Q: What is the starting design, and how does it sit on its target?

The target, pilus assembly protein PilZ from Cellvibrionales: MKNNGGGIRSGILNLSLQSVEELYSCYMPFLKNSGLFIPTRKQFSLGDDVFVLLELLEETDKIPLTGKIVWISPVGSSGHRRQGVGIEFPDETSEMLVSKIETHLAGLLSSDRPTYTL

The starting binder, an 83-residue miniprotein: DRIFVFESVFLQILEASGIKNLKEAYKEFGERVKKRLKEEGIDVSDLTISEGKGGLIIDKKMTDKQYNIVRRVIREVLRELKQ

Co-folded model of the target and the binder:
């Protein structure tokens, strides 16, 4: 049944981050609560709230969260860009997610390597 | 080369900071980016920062190495502004 989550748009987004490199590429530390880029072909509008199931490296439990769309990347001309959306973490889970992610990233946060967003 | 930063990113900075409006956020962003790039030894004379539809456009001729540095500086400046 569509929209069983009451106001969640287009179902559930799944993001599986299996390596530190992919985590780095998706991480958006410059947002107020930080956030993640989610590669997807699904269409969204800025400001939409979406339900996300996050698999983070070797963490055993999936992390459910409601993110807010703050970034939309269309199909790019280069093979290195990814179509998708950037979501901001919700206030109540931001501190925990940031702590987990930045522990895994360690020194990569100061890296010159580009991400899928910046 | 062009780098685009969505207006929604700056609107969040307004919520988190004492910056009064979007125009001031763009101004502060541009000043800090230019300062940081000069500290990295990158010439900013050909750097333009302008409003586009839905966000801010940063434009400059860049080598691949400079492009990566500019993107890192942008991430760092945005992170500083939200504090």
């Amino acid at each position: 049944m569509k929209n069983n989550g009451g106001g969640i748009r287009s179902g559930i987004l799944n993001l599986s981050l299996q390596s530190v490199e992919e985590l780095y590429s998706c991480y958006m530390p410059f947002l107020k609560n930080s956030g993640l880029f989610i590669p997807t072909r699904k269409q969204f509008s800025l400001g939409d709230d979406v339900f996300v199931l996050l698999e983070l490296l070797e963490e055993t439990d999936k992390i459910p969260l409601t993110g807010k769309i703050v970034w939309i990347s269309p199909v790019g001309s280069s093979g290195h860009r990814r179509q998708g959306v950037g979501i901001e973490f919700p206030d109540e889970t931001s501190e925990m997610l940031v702590s987990k992610i930045e522990t895994h990233l360690a020194g990569l946060l100061s890296s010159d390597r580009p991400t899928y967003t910046l | 080369d062009r780098i685009f930063v969505f207006e929604s990113v700056f609107l969040q900075i307004l919520e988190a900071s004492g910056i009064k409006n979007l125009k001031e956020a763009y101004k502060e962003f541009g000043e800090r980016v230019k300062k940081r790039l000069k500290e990295e030894g990158i010439d900013v004379s050909d750097l333009t920062i302008s409003e586009g539809k839905g966000g801010l456009i940063i434009d400059k001729k860049m080598t691949d190495k400079q492009y990566n540095i500019v993107r890192r500086v942008i991430r760092e400046v945005l992170r500083e502004l939200k504090q």

A: All structures and outcomes here are computed, and none is measured. The binder's first strand and first helix lie against the target's Val70 to Ile72 strand and its Phe30 to Lys32 loop. The binder's third helix runs along the target's C-terminal tail, Ser111 to Leu118, and also reaches that loop. Each candidate is compared with its parent, the best design so far.

Q: The first candidate combines F4R and F6M in the binder's first strand. Phe4 grazes target Trp71 and Leu118, while Phe6 rests on target Leu46, Trp71 and Ile72. Would the pair hurt binding?

A: Yes, it's predicted to hurt. Met6 keeps the same partners and Arg4 also brushes target Arg81, but binder Val9 loses target Leu31, and binder Arg71 loses its hydrogen bond to the target's Thr117 backbone. Either mutation could be responsible.

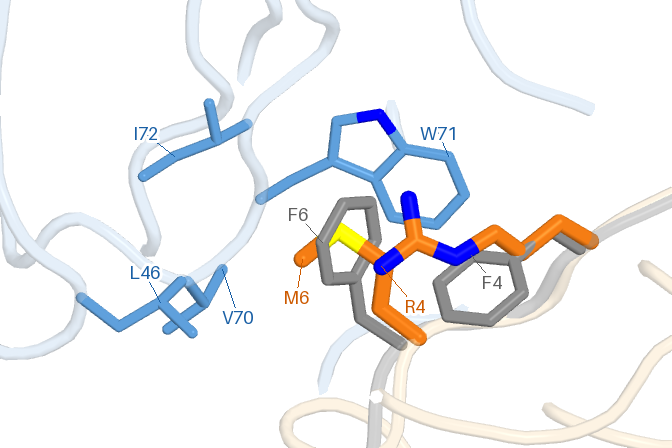
F4R and F6M near target Leu46, Val70, Trp71 and Ile72, with old side chains gray, new ones orange and target residues blue. The close-ups each come from a single predicted structure, whose polar contacts are dashed; the text goes by what most predictions agree on, which may be fewer bonds.

Q: Binder Ser8, in the first helix, touches target Val70 and hydrogen-bonds to its backbone. What's S8V likely to do to binding?

A: Likely diminish it greatly. Val8 makes no lasting target contact, and binder Val5, Val9 and Arg72 each lose an interaction. Valine has no hydroxyl to offer the backbone, so the serine probably serves as an anchor.

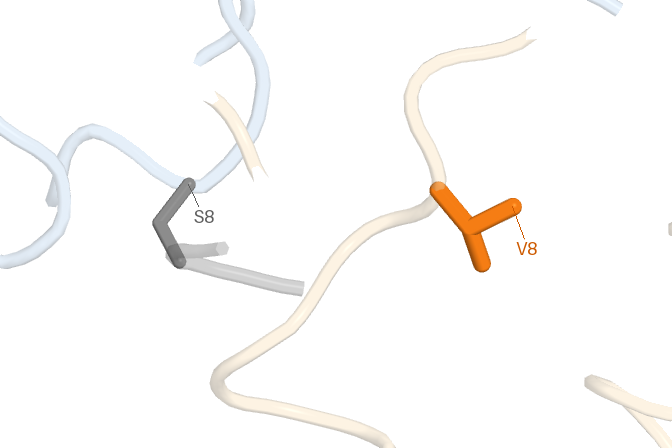
S8V, with the old binder laid onto the new pose and no target residue near enough to draw.

Q: I need a binder at least as good as the parent. Does L78M clear that bar? Leu78, in the third helix, sits against target Phe30.

A: Yes, it's predicted to match the parent, which stays in place. Met78 covers the same ring, suggesting that either hydrophobic side chain will serve.

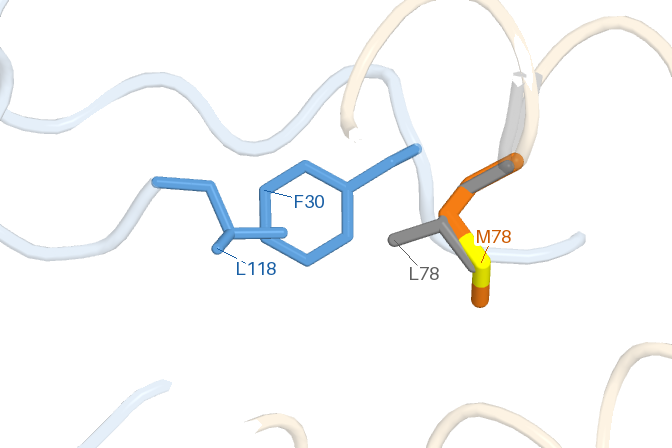
L78M beside target Phe30 and Leu118.

Q: Binder Arg71, in the third helix, leans on target Leu118 and hydrogen-bonds to the backbone of target Thr115 and Thr117. Up, down, or flat: binding after R71M?

A: Down, by the prediction. Met71 keeps the Leu118 contact but makes neither hydrogen bond. Nonpolar contact alone seems a poor substitute for a side chain that can also donate to the tail's carbonyls.

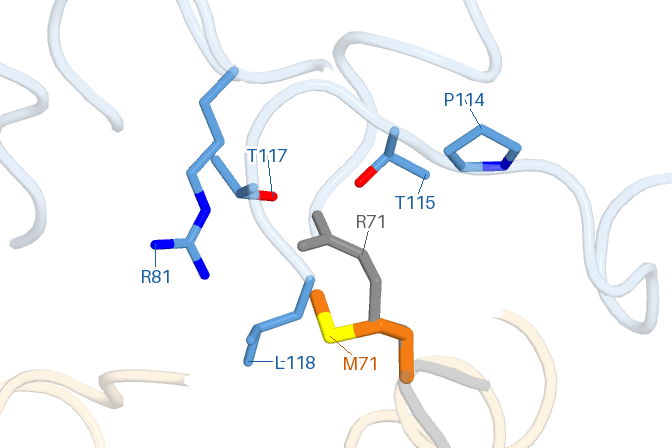
R71M with target Arg81, Pro114, Thr115, Thr117 and Leu118.

Q: Ile3, in the binder's first strand, only brushes target Leu118. Would I3L hurt how the binder sticks?

A: Yes, weaker binding is expected. Leu3 grazes target Arg81 instead, binder Val5 slips off target Leu118, and binder Arg71 loses its bond to target Thr117. Beta-branched isoleucine suits strands, so it may help position its neighbors.

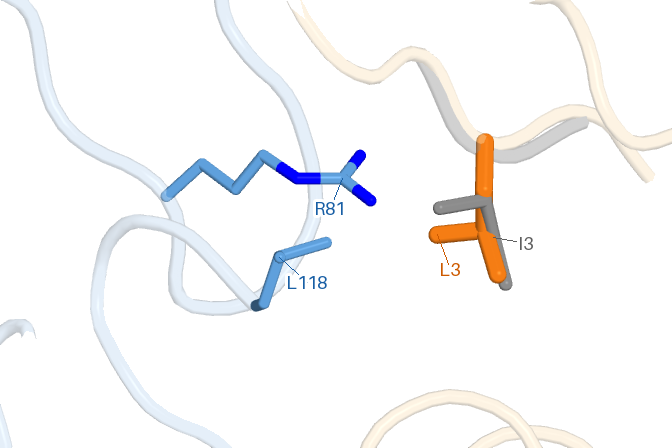
I3L near target Arg81 and Leu118.

Q: Binder Gln12, in the first helix, touches target Lys32 and Glu88 and hydrogen-bonds to the latter. What's Q12E likely to do?

A: Likely nothing, so the parent stays. Glu12 forms a salt bridge with target Lys68, but it lies against the like-charged Glu88 without the hydrogen bond. Gain and cost plausibly cancel.

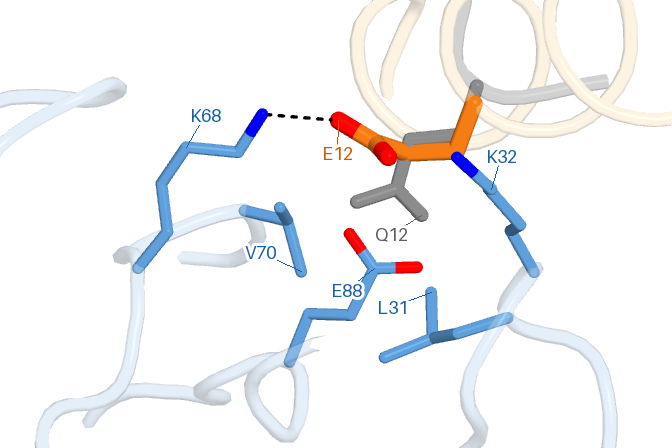
Q12E among target Leu31, Lys32, Lys68, Val70 and Glu88.

Q: Binder Arg72, in the third helix, lies against target Asp112 and forms a salt bridge with it. Is R72Y at least as good as the parent?

A: No, it's predicted to fall far short. Tyr72 still touches Asp112 but cannot pair with its charge. Binder Asn68 leaves Asp112, binder Val5 leaves target Leu118, and binder Arg79 loses its salt bridge with target Glu102. The Arg72 pairing may help seat the whole helix.

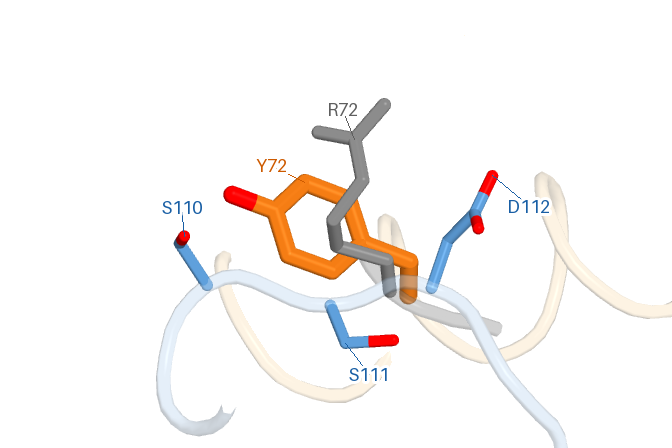
R72Y beside target Ser110, Ser111 and Asp112.

Q: Now R72K comes with I69P, replacing that same arginine and an isoleucine in the same helix that grazes target Asp112. Up, down, or flat?

A: Sharply down, in the prediction. Pro69 still grazes Asp112. Lys72 touches it and hydrogen-bonds to the target's Ser110 backbone, but forms no salt bridge. Binder Asn68 and Arg71 find new tail contacts, while Arg79 again loses target Glu102. Proline may strain the helix, or lysine may replace arginine poorly; this pair can't separate the two.

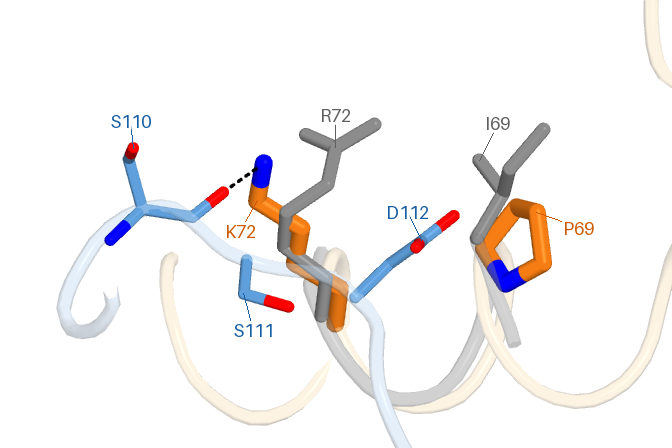
I69P and R72K near target Ser110, Ser111 and Asp112.

Q: Tyr67, in the binder's third helix, has no stable contact with the target. Would Y67E hurt binding?

A: No, it should help, actually, and this candidate becomes the parent. Glu67 forms a salt bridge with target Arg81. Binder Arg71 now lies against Arg81 too, so the acid may also ease repulsion between the arginines. That apparently outweighs the contacts lost by binder Val5 with target Leu118 and by Val9 with target Leu31.

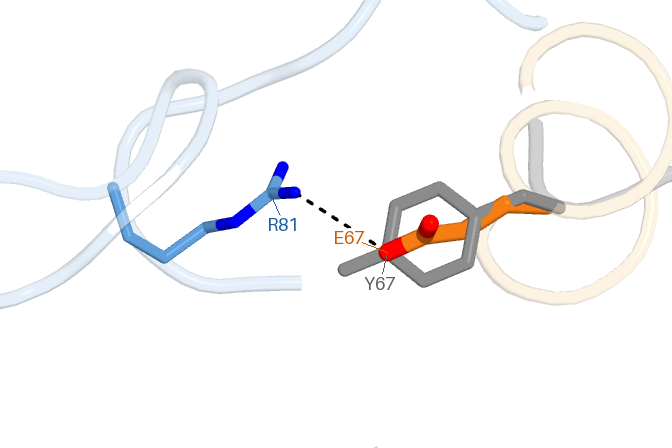
Y67E with target Arg81.

Q: In this parent, binder Gln12 touches target Lys32 and hydrogen-bonds both to its backbone and to target Glu88. What's Q12E likely to do here?

A: Likely nothing, and it isn't kept. Glu12 again trades hydrogen bonding for a salt bridge with target Lys68 and an unfavorable neighbor in Glu88, while binder Val9 regains target Leu31. The exchange appears to be even.

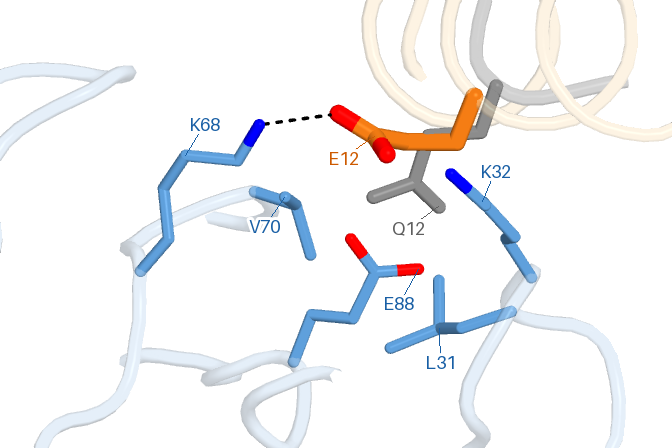
Q12E in the Y67E parent, with target Leu31, Lys32, Lys68, Val70 and Glu88.

Q: Does I69H reach the parent's level? Binder Ile69 still makes only glancing contact with target Asp112.

A: Yes, it's expected to match the parent without replacing it. His69 is just as peripheral, which probably explains the tolerance.

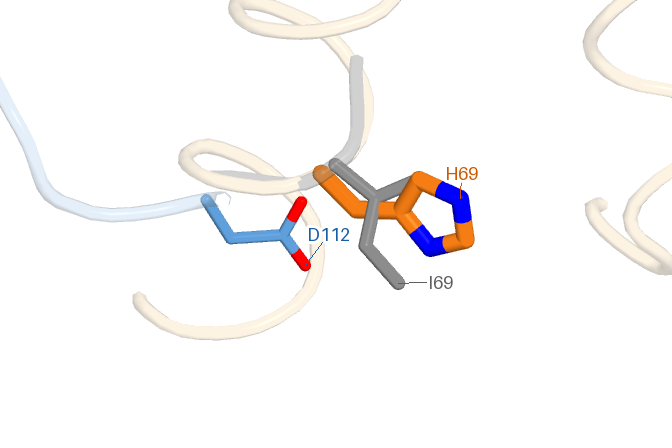
I69H near target Asp112.

Q: Binder Phe6 still covers target Leu46, Trp71 and Ile72. Up, down, or flat after F6D?

A: Down, as modelled. Asp6 keeps only Trp71, and binder Ser8 no longer presses against target Val70. A short, charged side chain probably gives up hydrophobic contact and offers nothing in return.

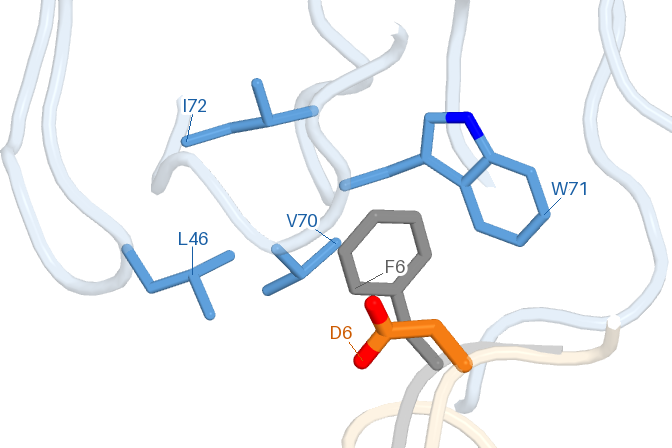
F6D with target Leu46, Val70, Trp71 and Ile72.

Q: Take V5Y with E76K. Val5, in the binder's first strand, now just brushes target Trp71 and Leu118, and Glu76, in its third helix, grazes target Ser110. Would these hurt?

A: Yes, they're predicted to hurt badly. Tyr5 remains marginal, Lys76 has no lasting contact, and the binder shifts position. Its Ser8 loses the bond to target Val70, Val9 leaves target Phe30, and Gln12 stops resting on target Lys32. Tyrosine's bulk or the charge reversal could be the cause.

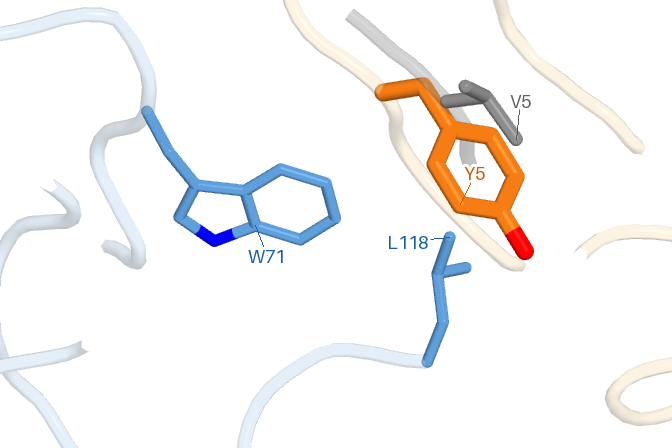
V5Y beside target Trp71 and Leu118.

Q: What's F6L likely to do, with leucine in place of the ring on target Leu46, Trp71 and Ile72?

A: Likely diminish binding. Like aspartate, Leu6 reaches only Trp71, and binder Ser8 loosens against target Val70. Being hydrophobic seems insufficient if the side chain cannot span the site.

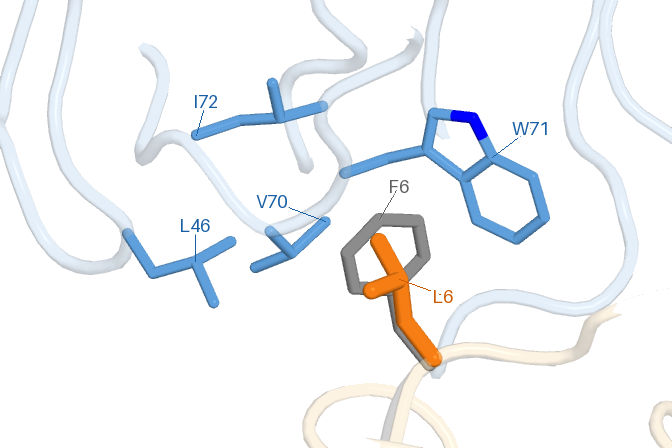
F6L with target Leu46, Val70, Trp71 and Ile72.

Q: Does F6Q with I69R clear the parent's bar? It replaces that same phenylalanine and the isoleucine at the edge of target Asp112.

A: Yes, it's predicted to surpass the parent, and both mutations carry forward. Gln6 rests on target Trp71 and hydrogen-bonds to the target's Ile72 backbone, while Arg69 only grazes Asp112. Binder Arg75 gains contact with target Thr115, though Ser8 loosens against target Val70 and Arg71 loses its bond to target Thr117. Glutamine may supply a polar anchor that aspartate and leucine lack, but neither mutation appears alone, so the credit is uncertain.

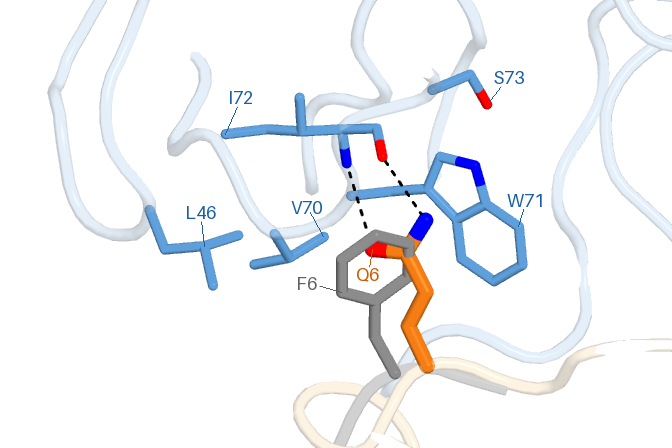
F6Q with target Leu46, Val70, Trp71, Ile72 and Ser73.

Q: Q6M and R71E come together. Binder Gln6 holds target Trp71 and the Ile72 backbone, and binder Arg71 lies against target Leu118 and the like-charged Arg81. Up, down, or flat?

A: Down, the prediction says. Met6 touches target Leu46 and Trp71 but makes no backbone bond. Glu71 pairs with Arg81, yet leaves Leu118, and binder Glu67 loses its own bridge to Arg81. Binder Gln12 and Arg75 each lose an interaction too. The salt bridge seems merely to move, though the blame can't be divided between the mutations.

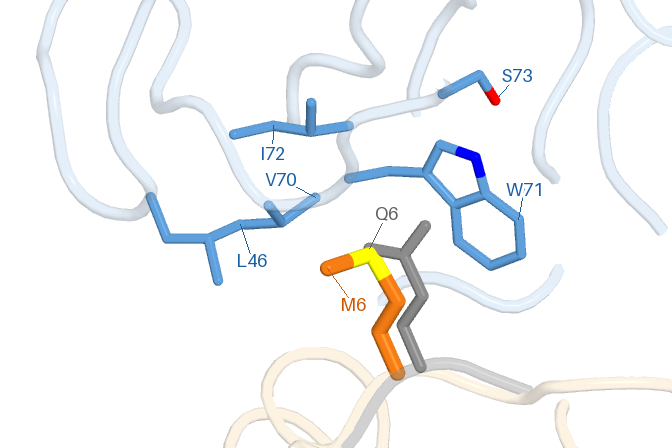
Q6M with target Leu46, Val70, Trp71, Ile72 and Ser73.

Q: Would I3L hurt in this parent, where binder Ile3 still skims target Leu118?

A: Yes, it's predicted to hurt here too. Leu3 has no persistent target contact. So small a change in contacts hardly explains the result, though a strand preference for isoleucine would fit both cases.

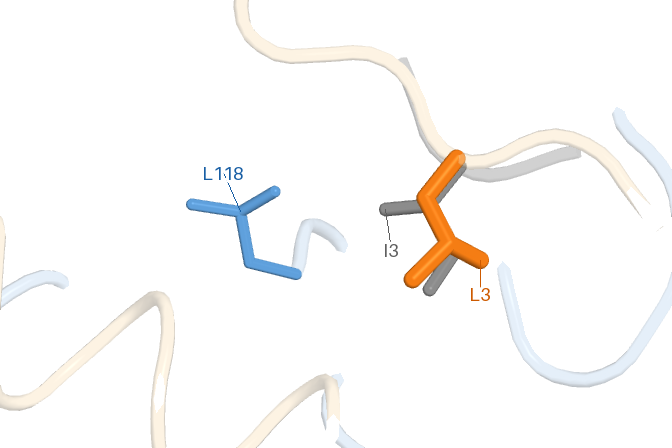
I3L in the current parent, near target Leu118.

Q: Binder Gln12 now touches target Leu31 and Lys32, and hydrogen-bonds to the Lys32 backbone and to target Glu88. What's Q12N likely to do?

A: Likely enhance binding, making this the new parent. Asn12 keeps both hydrogen bonds and the Leu31 contact, though it no longer leans on Lys32. Binder Ser8 gains target Leu46 and Val9 gains Leu31, while binder Lys82 loses a bond to the Lys32 backbone. The shorter amide may let the helix settle closer.

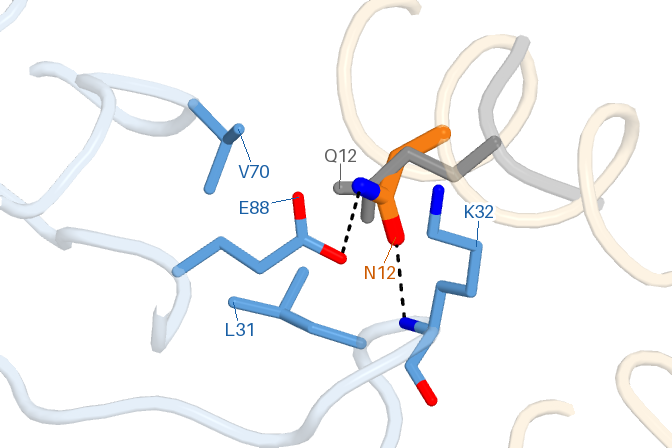
Q12N among target Leu31, Lys32, Val70 and Glu88.

Q: Which design comes out best overall?

A: That last candidate, which carries F6Q, Q12N, Y67E and I69R. It is predicted to bind far better than the start, and its modelled interface is a confident one.

Its sequence: DRIFVQESVFLNILEASGIKNLKEAYKEFGERVKKRLKEEGIDVSDLTISEGKGGLIIDKKMTDKQENRVRRVIREVLRELKQ

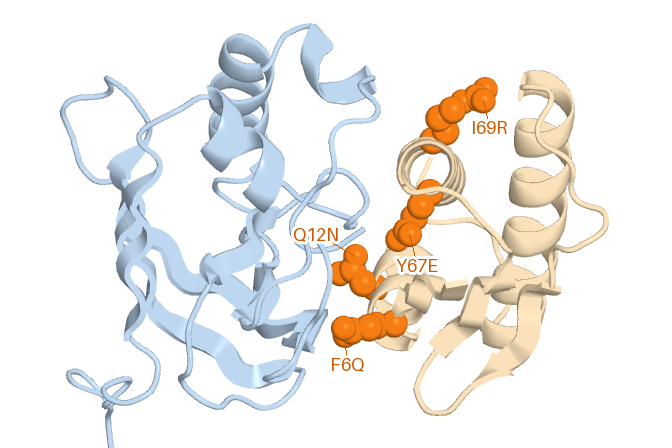
The whole final complex, with the target pale blue, the binder pale orange and side chains that differ from the start as orange spheres.

Q: So what does this target want from a binder?

A: Along the target's strand, the predictions favor hydrogen bonds to the backbone: binder Ser8 to Val70, and binder Gln6 to Ile72, the latter favored in combination with Arg69. Position 12 suits a short amide linking the target's Lys32 backbone and Glu88. Around the target's Phe30 and Leu31, the design uses hydrophobic Val9 and either leucine or methionine at 78.

On the third helix, the predictions favor an acid at 67 facing target Arg81, arginine at 71 against target Leu118, and arginine at 72 paired with target Asp112. Other modelled contacts go untested by mutation: binder Arg75 with target Tyr24 and the tail, Arg79 with target Glu102, Glu15 with target Lys32, and Lys82 with the backbone of target Pro29 and Leu31.

Above all, the predictions argue against valine at 8 and tyrosine at 72. They also disfavor leucine at 3, aspartate or leucine at 6, and methionine at 71. I69P with R72K and V5Y with E76K are strongly disfavored as pairs, and F4R with F6M and Q6M with R71E less so.